# A nanobody against ribosomal protein S21

The target is 30S ribosomal protein S21 from Roseobacteraceae, possibly a single domain of it.

Target sequence: MSIIHKSDPFVTSNVIDLVMRERSIALSNREWKHRLAGYGYSVRDTDHGQILETLPHHVEVCVLPAFAQ

Starting nanobody: QVQLQESGGGLVQAGGSLRLSCAASGNISSSYNMGWYRQAPGKEREFVAGIKWNGSTIYADSVKGRFTISRDNAKNTVYLQMNSLKPEDTAVYYCAVILLGRRGPYHATYYWGQGTQVTVSS

Structure prediction before any mutation:
Amino acid sequence: MSIIHKSDPFVTSNVIDLVMRERSIALSNREWKHRLAGYGYSVRDTDHGQILETLPHHVEVCVLPAFAQ
Amino acid sequence: QVQLQESGGGLVQAGGSLRLSCAASGNISSSYNMGWYRQAPGKEREFVAGIKWNGSTIYADSVKGRFTISRDNAKNTVYLQMNSLKPEDTAVYYCAVILLGRRGPYHATYYWGQGTQVTVSS
């Protein structure tokens, strides 16, 4: 019943909203990443931004919006 | 647990307009996201337009400036105003409610309507 569709921009936009809201609540980057893992996501930090990935295979979803960490 | 009923499809000449409606009933949370998708024969279902729980809208690039999504929260109804229609807009249009589950946000659940045919003749 669940659908994972990385090419669906509407789902991706809603996922980004959740990910960024969780960051505003978390006390640290470590807590944030731990909470995202519970949702089935990871964040990979790169020189060109933060990449959101699905777990367990680290499939890239998108580059997260750039703003203050 | 959600029932969706689309209406407003039909045959229209290129350059014309149609307004689709999608009435949602059943056990709906006030925090739901609704969207329109379309599927032409032999092609994958593709996103057209969506309206988030907070009222923000998103459009596929192919319909920006021509289509407008809106919602009447009192009626749990979403509308898609389609202007400047082109033959390539011909498809079955599906309304969807998208719920992000507690088993991971990327495990979104789609509840689909039955679809309404839109045919745009040249």

Residues are numbered sequentially along each chain, without an antibody scheme. Nothing here is measured in a laboratory: structures and outcomes alike come from computational prediction.

The starting nanobody sits against a target helix. Its Phe47, Ile98 and Asn33 gather around the target's Phe10, and Asn33 also hydrogen-bonds to the target's Asn14. Binder residues Tyr37 and Tyr110 hydrogen-bond to target Asp8, while binder Lys52 forms a salt bridge with target Asp17. CDR3 reaches beyond the helix to the target's Ile4, Tyr41 and Thr54. Each mutant is compared with its parent, the best design up to that point.

## The helix face and the CDR3 loop

The first mutant combines G50M, I58N and I98M. In the parent, Ile98 rests on target Phe10, while Gly50 and Ile58 only graze it. The complex is predicted to be looser than the parent's. No reliable pose emerges, so crowding by the methionines is only one possibility, and no single mutation can be blamed.

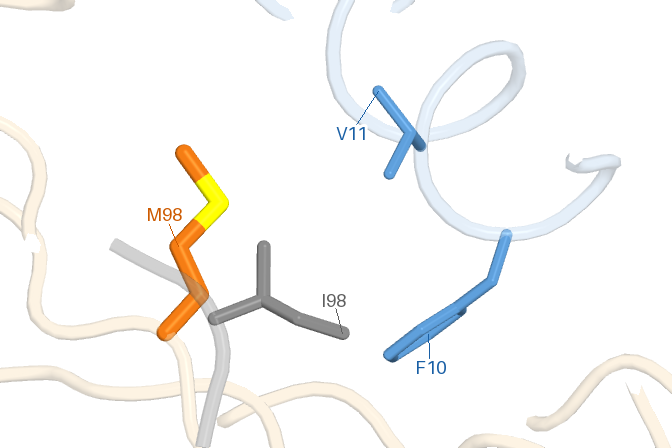
I98M, laid onto the parent's pose near target Phe10 and Val11, with the old side chain gray, the new one orange and the target blue. Dashes in these pictures mark polar contacts in a single prediction; the text counts only contacts that most of the models share.

Y106P replaces a CDR3 tyrosine lying against the target's Ile4, Thr54 and Val61. According to the structural model, it increases binding, and this mutant becomes the parent. Pro106 nestles among target Ile4, Gly40, Tyr41 and Thr54. Backbone hydrogen bonds appear between Pro106 and target Ile4, and between Ala108 and target Ser2. The compact, rigid ring probably shapes the loop to pair with the target's N-terminal segment.

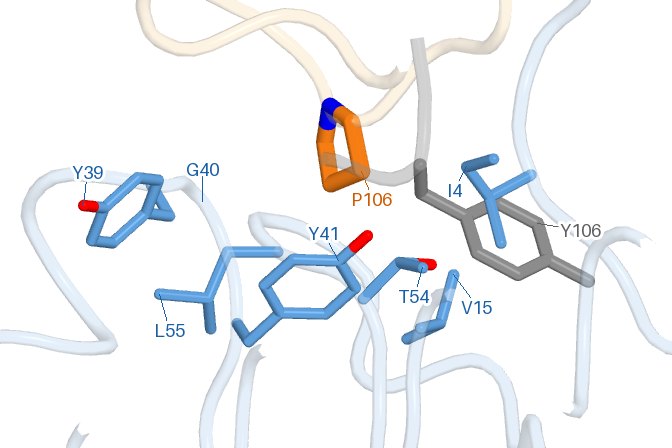
Y106P among target Ile4, Gly40, Tyr41 and Thr54.

N33T, I98R and P106L together alter two neighbours of target Phe10 and the newly seated proline. The prediction suggests much poorer binding. No dependable pose is found. Burying an arginine beside Phe10 could be costly, as could losing the proline, but the effects cannot be separated.

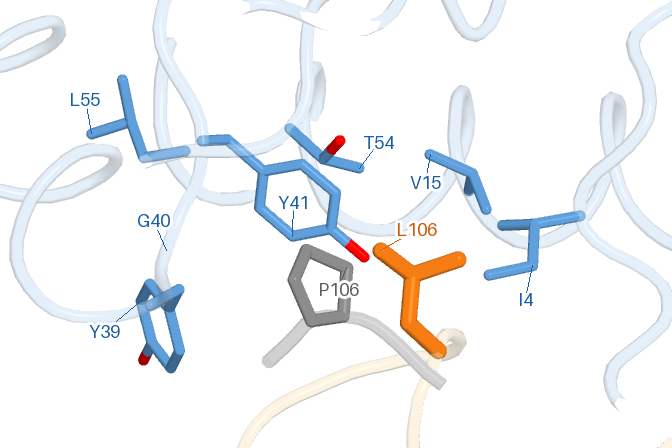
P106L near target Ile4, Tyr41 and Thr54.

I58E puts an acid where isoleucine now contacts the target's Phe10 and Ser13. In the model, the change seems to hurt. Glu58 gains a hydrogen bond to Ser13, but binder Phe47 leaves target Pro9 and Pro106 leaves target Ile4. The new bond may not repay the cost of placing a charge beside a hydrophobic patch.

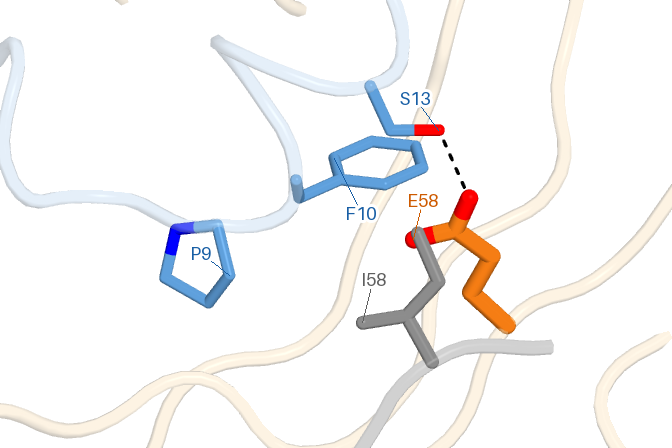
I58E beside target Pro9, Phe10 and Ser13.

N33S and Y110F change the residues that hydrogen-bond to target Asn14 and Asp8, respectively. The modelled complex is likely looser than the parent's. Ser33 keeps its bond but no longer packs against Asn14, Phe110 lacks the hydroxyl for Asp8, and the pose shifts. Either loss could contribute.

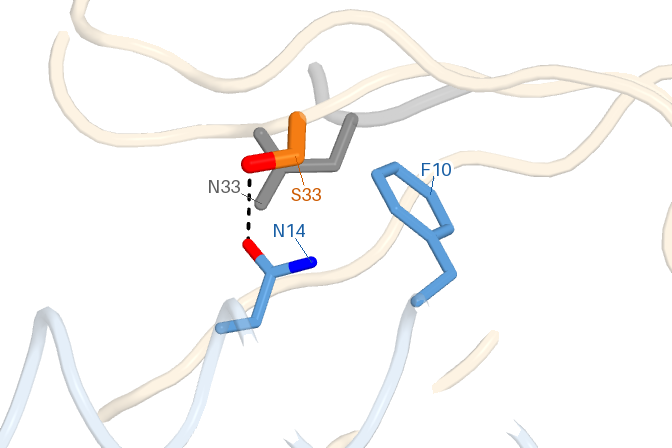
N33S next to target Phe10 and Asn14.

R103G removes a side chain with no steady hold on the target. The model indicates that it decreases binding. Gly103 makes no lasting contact either, yet Pro106 loses its bond to target Ile4 and His107 leaves target Met1. Added loop flexibility may be responsible.

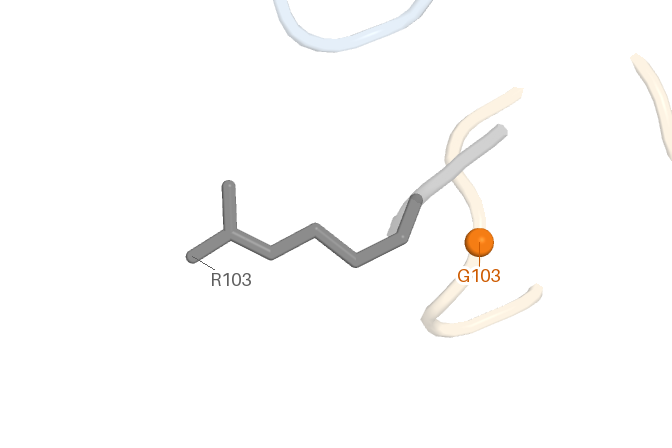
R103G, with no target residue close enough to draw.

A108P replaces an alanine that touches target Val11 and bonds through its backbone to target Ser2. The calculation suggests poorer binding. Pro108 still meets Val11, but the Ser2 bond disappears, and Pro106 trades its bond with target Ile4 for one with Tyr41. Proline has no amide hydrogen to donate, which plausibly spoils the backbone pairing here.

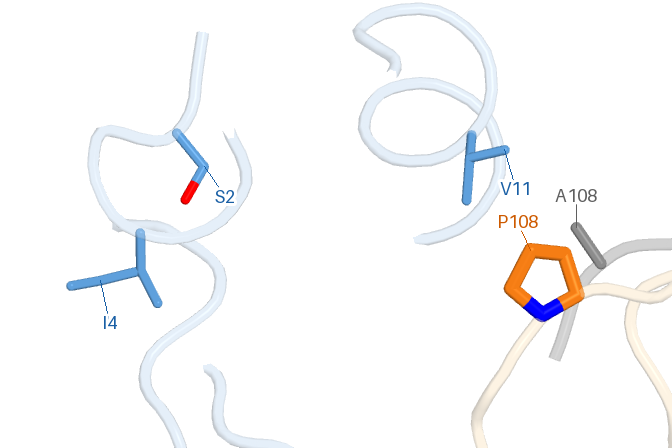
A108P near target Ser2, Ile4 and Val11.

N33T, now alone, changes the asparagine that lies against target Phe10 and bonds to Asn14. The change is predicted to hurt. Thr33 keeps those interactions, so local contacts do not explain the result. Farther away, Pro106 and His107 release the target's Ile4 and Met1.

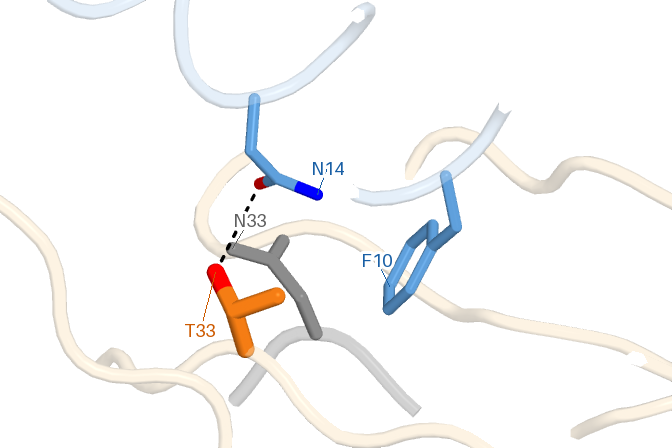
N33T beside target Phe10 and Asn14.

## Around Tyr39 and the target's N-terminal segment

G104E adds a side chain where glycine just brushes the target's Tyr39 and Gly40. The computed complex is likely no different in strength from the parent's, which is kept. Glu104 rests on Gly40 and Arg102 settles against Tyr39. This edge of the interface appears to have room for an acid without rewarding it.

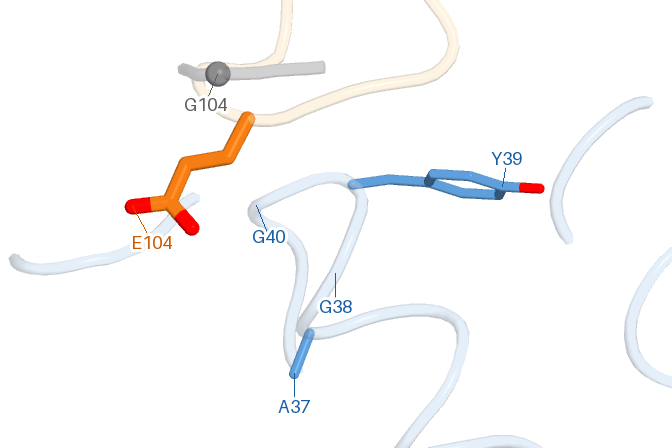
G104E near target Gly38, Tyr39 and Gly40.

L100F enlarges a leucine that lies along the target's Asn14, Val15 and Leu18. According to the model, it decreases binding. Phe100 contacts target Val11 and Asn14 instead, and binder Asn33 loses its hold on Asn14. The broad ring probably fits this stretch of helix less well and disturbs its neighbours.

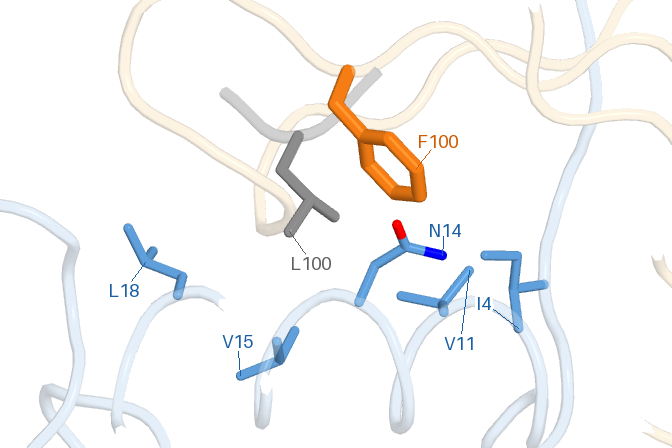
L100F among target Val11, Asn14, Val15 and Leu18.

Y110Q removes the tyrosine that bonds to target Asp8 and covers Val11. The prediction points to poorer binding. Gln110 makes no such bond and scarcely reaches Val11, the pose shifts, and Leu100 leaves target Val15 and Leu18. As the Phe110 mutant also moves, tyrosine's ring and hydroxyl together may set the docking position.

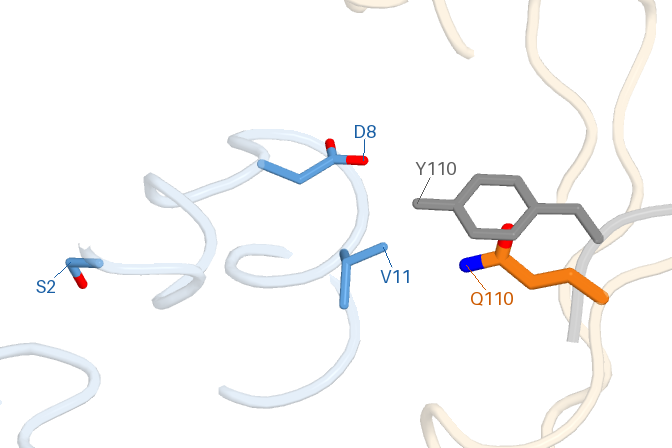
Y110Q near target Ser2, Asp8 and Val11.

G104N places an amide at the glycine skimming target Tyr39 and Gly40. In the model, the change seems to do essentially nothing, and the parent stays. Asn104 leans on Gly40, and Arg102 gains a salt bridge with target Glu22. Extra contacts at the rim evidently need not improve a prediction.

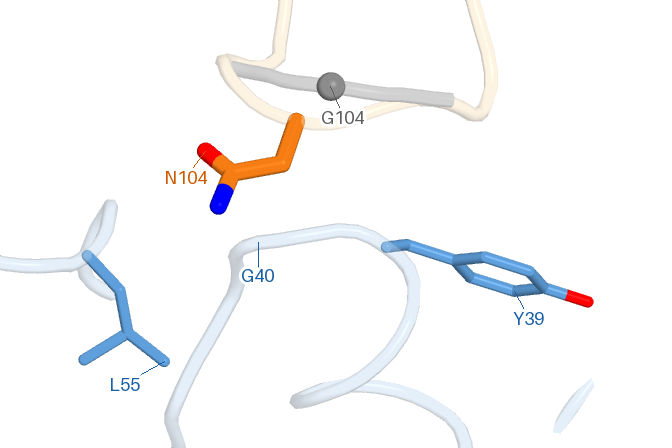
G104N by target Tyr39, Gly40 and Leu55.

P106T replaces the proline seated among the target's Ile4, Gly40, Tyr41 and Thr54. The complex is expected to be looser than the parent's. Thr106 has only glancing contact with target Tyr39 and Tyr41, and Ala108 loses its bond to target Ser2. This supports the idea that proline organizes the neighbouring backbone.

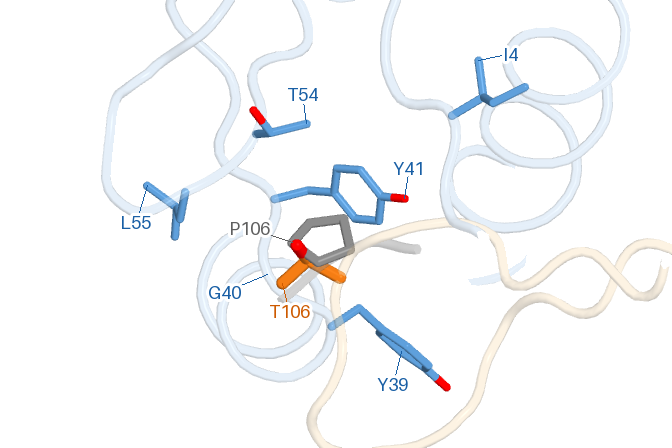
P106T near target Ile4, Tyr39 and Tyr41.

R102I swaps an arginine that only grazes target Tyr39 for a hydrophobic residue. The structural model has it decreasing binding. Ile102 does pack against Tyr39, but Pro106 loses target Ile4 and Thr54. The local gain may pull the loop from its seat.

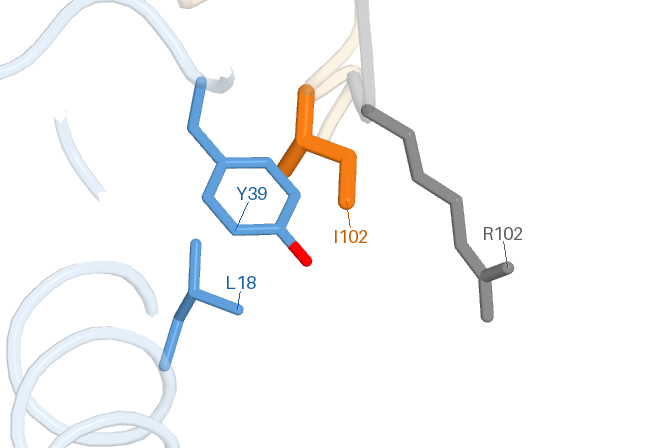
R102I beside target Leu18 and Tyr39.

## Both flanks of the helix

M34Y, I58V and A108V arrive together. Met34 lightly brushes target Phe10, Ile58 contacts Phe10 and Ser13, and Ala108 meets target Ser2 and Val11. The calculation suggests better binding, and all three pass into the new parent. Tyr34 remains marginal, and Val58 keeps Phe10. Val108 retains the Ser2 backbone bond while packing against Ser2, Ile4 and Val11. That fuller fit is a plausible cause, though it is not tested alone. Pro106 loses its bond to target Ile4 here too, so that loss does not by itself decide an outcome.

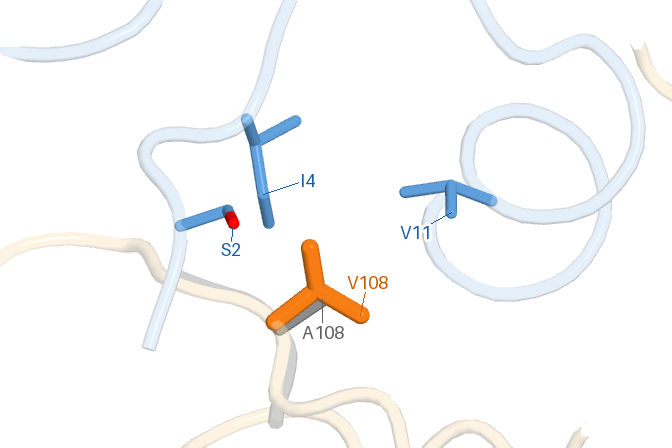
A108V among target Ser2, Ile4 and Val11.

G50L, K52R and V108I enlarge three residues: the glycine near target Phe10, the lysine spanning Phe10, Ser13 and Asp17, and the valine by Ser2, Ile4 and Val11. The combination is predicted to hurt. Leu50 gains packing on target Pro9, Phe10 and Ser13, but Arg52 keeps only the Asp17 salt bridge, and Ile108 only Val11. Added bulk may push the surfaces out of register.

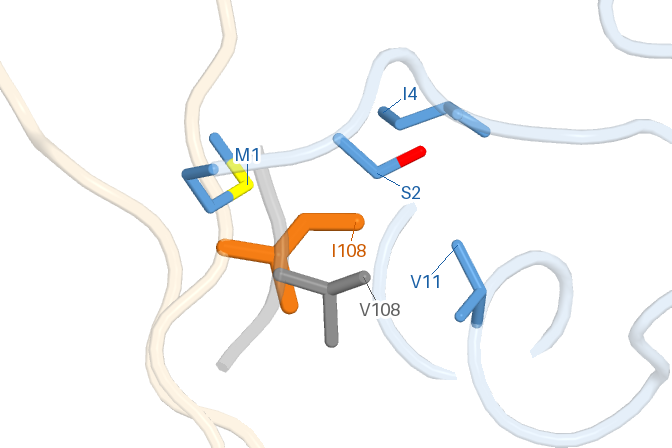
V108I near target Met1, Ser2, Ile4 and Val11.

## The tip of CDR3

R102Y, G104V and P106I remodel the loop. Arg102 lies near the like-charged target Arg21, Gly104 skims target Tyr39, and Pro106 sits on target Gly40, Tyr41 and Thr54. The modelled complex is likely looser than the parent's. Tyr102 finds no steady partner, Val104 touches target Gly38, and Ile106 contacts target Leu18, Tyr39 and Tyr41. Val108 loses its Ser2 bond, consistent with the loop rearranging without proline, though the other mutations may contribute.

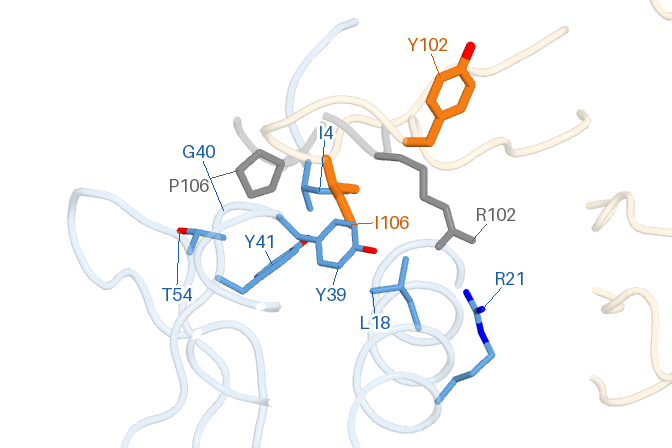
P106I and R102Y near target Leu18, Arg21, Tyr39 and Tyr41.

R103G returns, paired with G104P. Arg103 has no stable target contact, and Gly104 only edges up to target Tyr39. According to the model, the pair increases binding, and it is carried forward. Gly103 forms a backbone hydrogen bond with Tyr39, Pro104 rests on target Leu55, Pro105 meets target Ile3, and Pro106 regains its Ile4 bond. R103G alone is unfavorable in an earlier parent, so context appears to matter: glycine may allow a turn that the adjacent prolines hold in place.

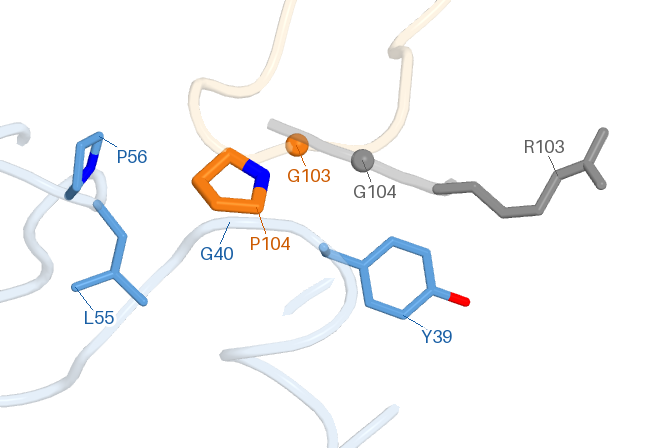
G104P and R103G near target Tyr39, Gly40 and Leu55, with the old binder laid onto the new pose.

## The edge of the Phe10 patch

V58E replaces the valine lying against target Phe10. The prediction suggests poorer binding. Glu58 keeps that contact and adds a hydrogen bond to target Ser13, so the contacts alone do not account for the result. As with I58E, partly burying a charge is the likely cost.

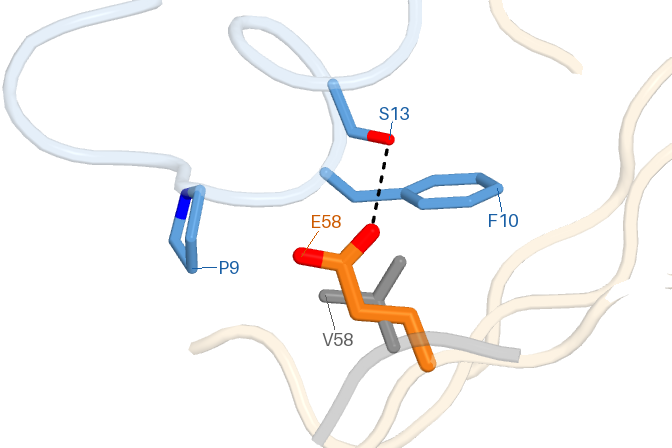
V58E beside target Pro9, Phe10 and Ser13.

## What the target wants

The best design carries M34Y, I58V, R103G, G104P, Y106P and A108V. It is predicted to bind far better than the starting nanobody, with moderate confidence in the modelled interface.

Final nanobody: QVQLQESGGGLVQAGGSLRLSCAASGNISSSYNYGWYRQAPGKEREFVAGIKWNGSTVYADSVKGRFTISRDNAKNTVYLQMNSLKPEDTAVYYCAVILLGRGPPPHVTYYWGQGTQVTVSS

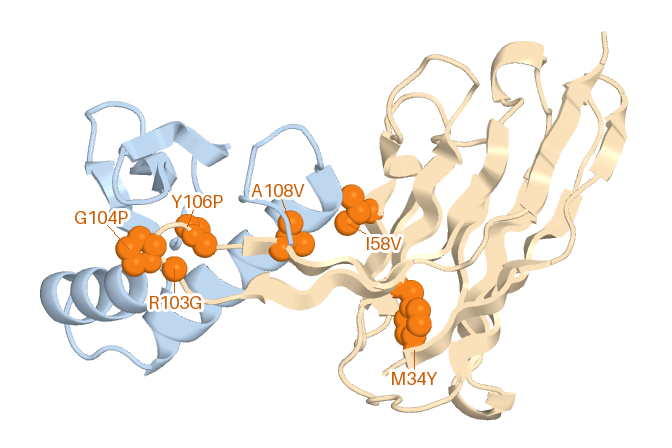
The final complex, with the target pale blue, the binder pale orange and side chains that differ from the start as orange spheres.

Along the target helix, the predictions favor hydrophobic binder residues around Phe10 (Phe47, Val58 and Ile98) and a leucine at position 100 against Val15 and Leu18. Polar anchors frame this patch: binder Tyr37 and Tyr110 for Asp8, Asn33 for Asn14, and Lys52 for Ser13 and Asp17.

In CDR3, they favor a shaped loop that hydrogen-bonds backbone to backbone with the target's Ser2, Ile4 and Tyr39. Proline at 106 has the clearest support. Valine at 108 and the Gly103–Pro104 pair are favored as parts of combinations.

The predictions discourage glutamate at 58, phenylalanine at 100, proline at 108, isoleucine at 102, and replacing Asn33, Pro106 or Tyr110. Both mutants with a larger residue at 50 also fare worse, though each carries other changes. A new local contact is a poor bargain when it unseats the rest of the loop.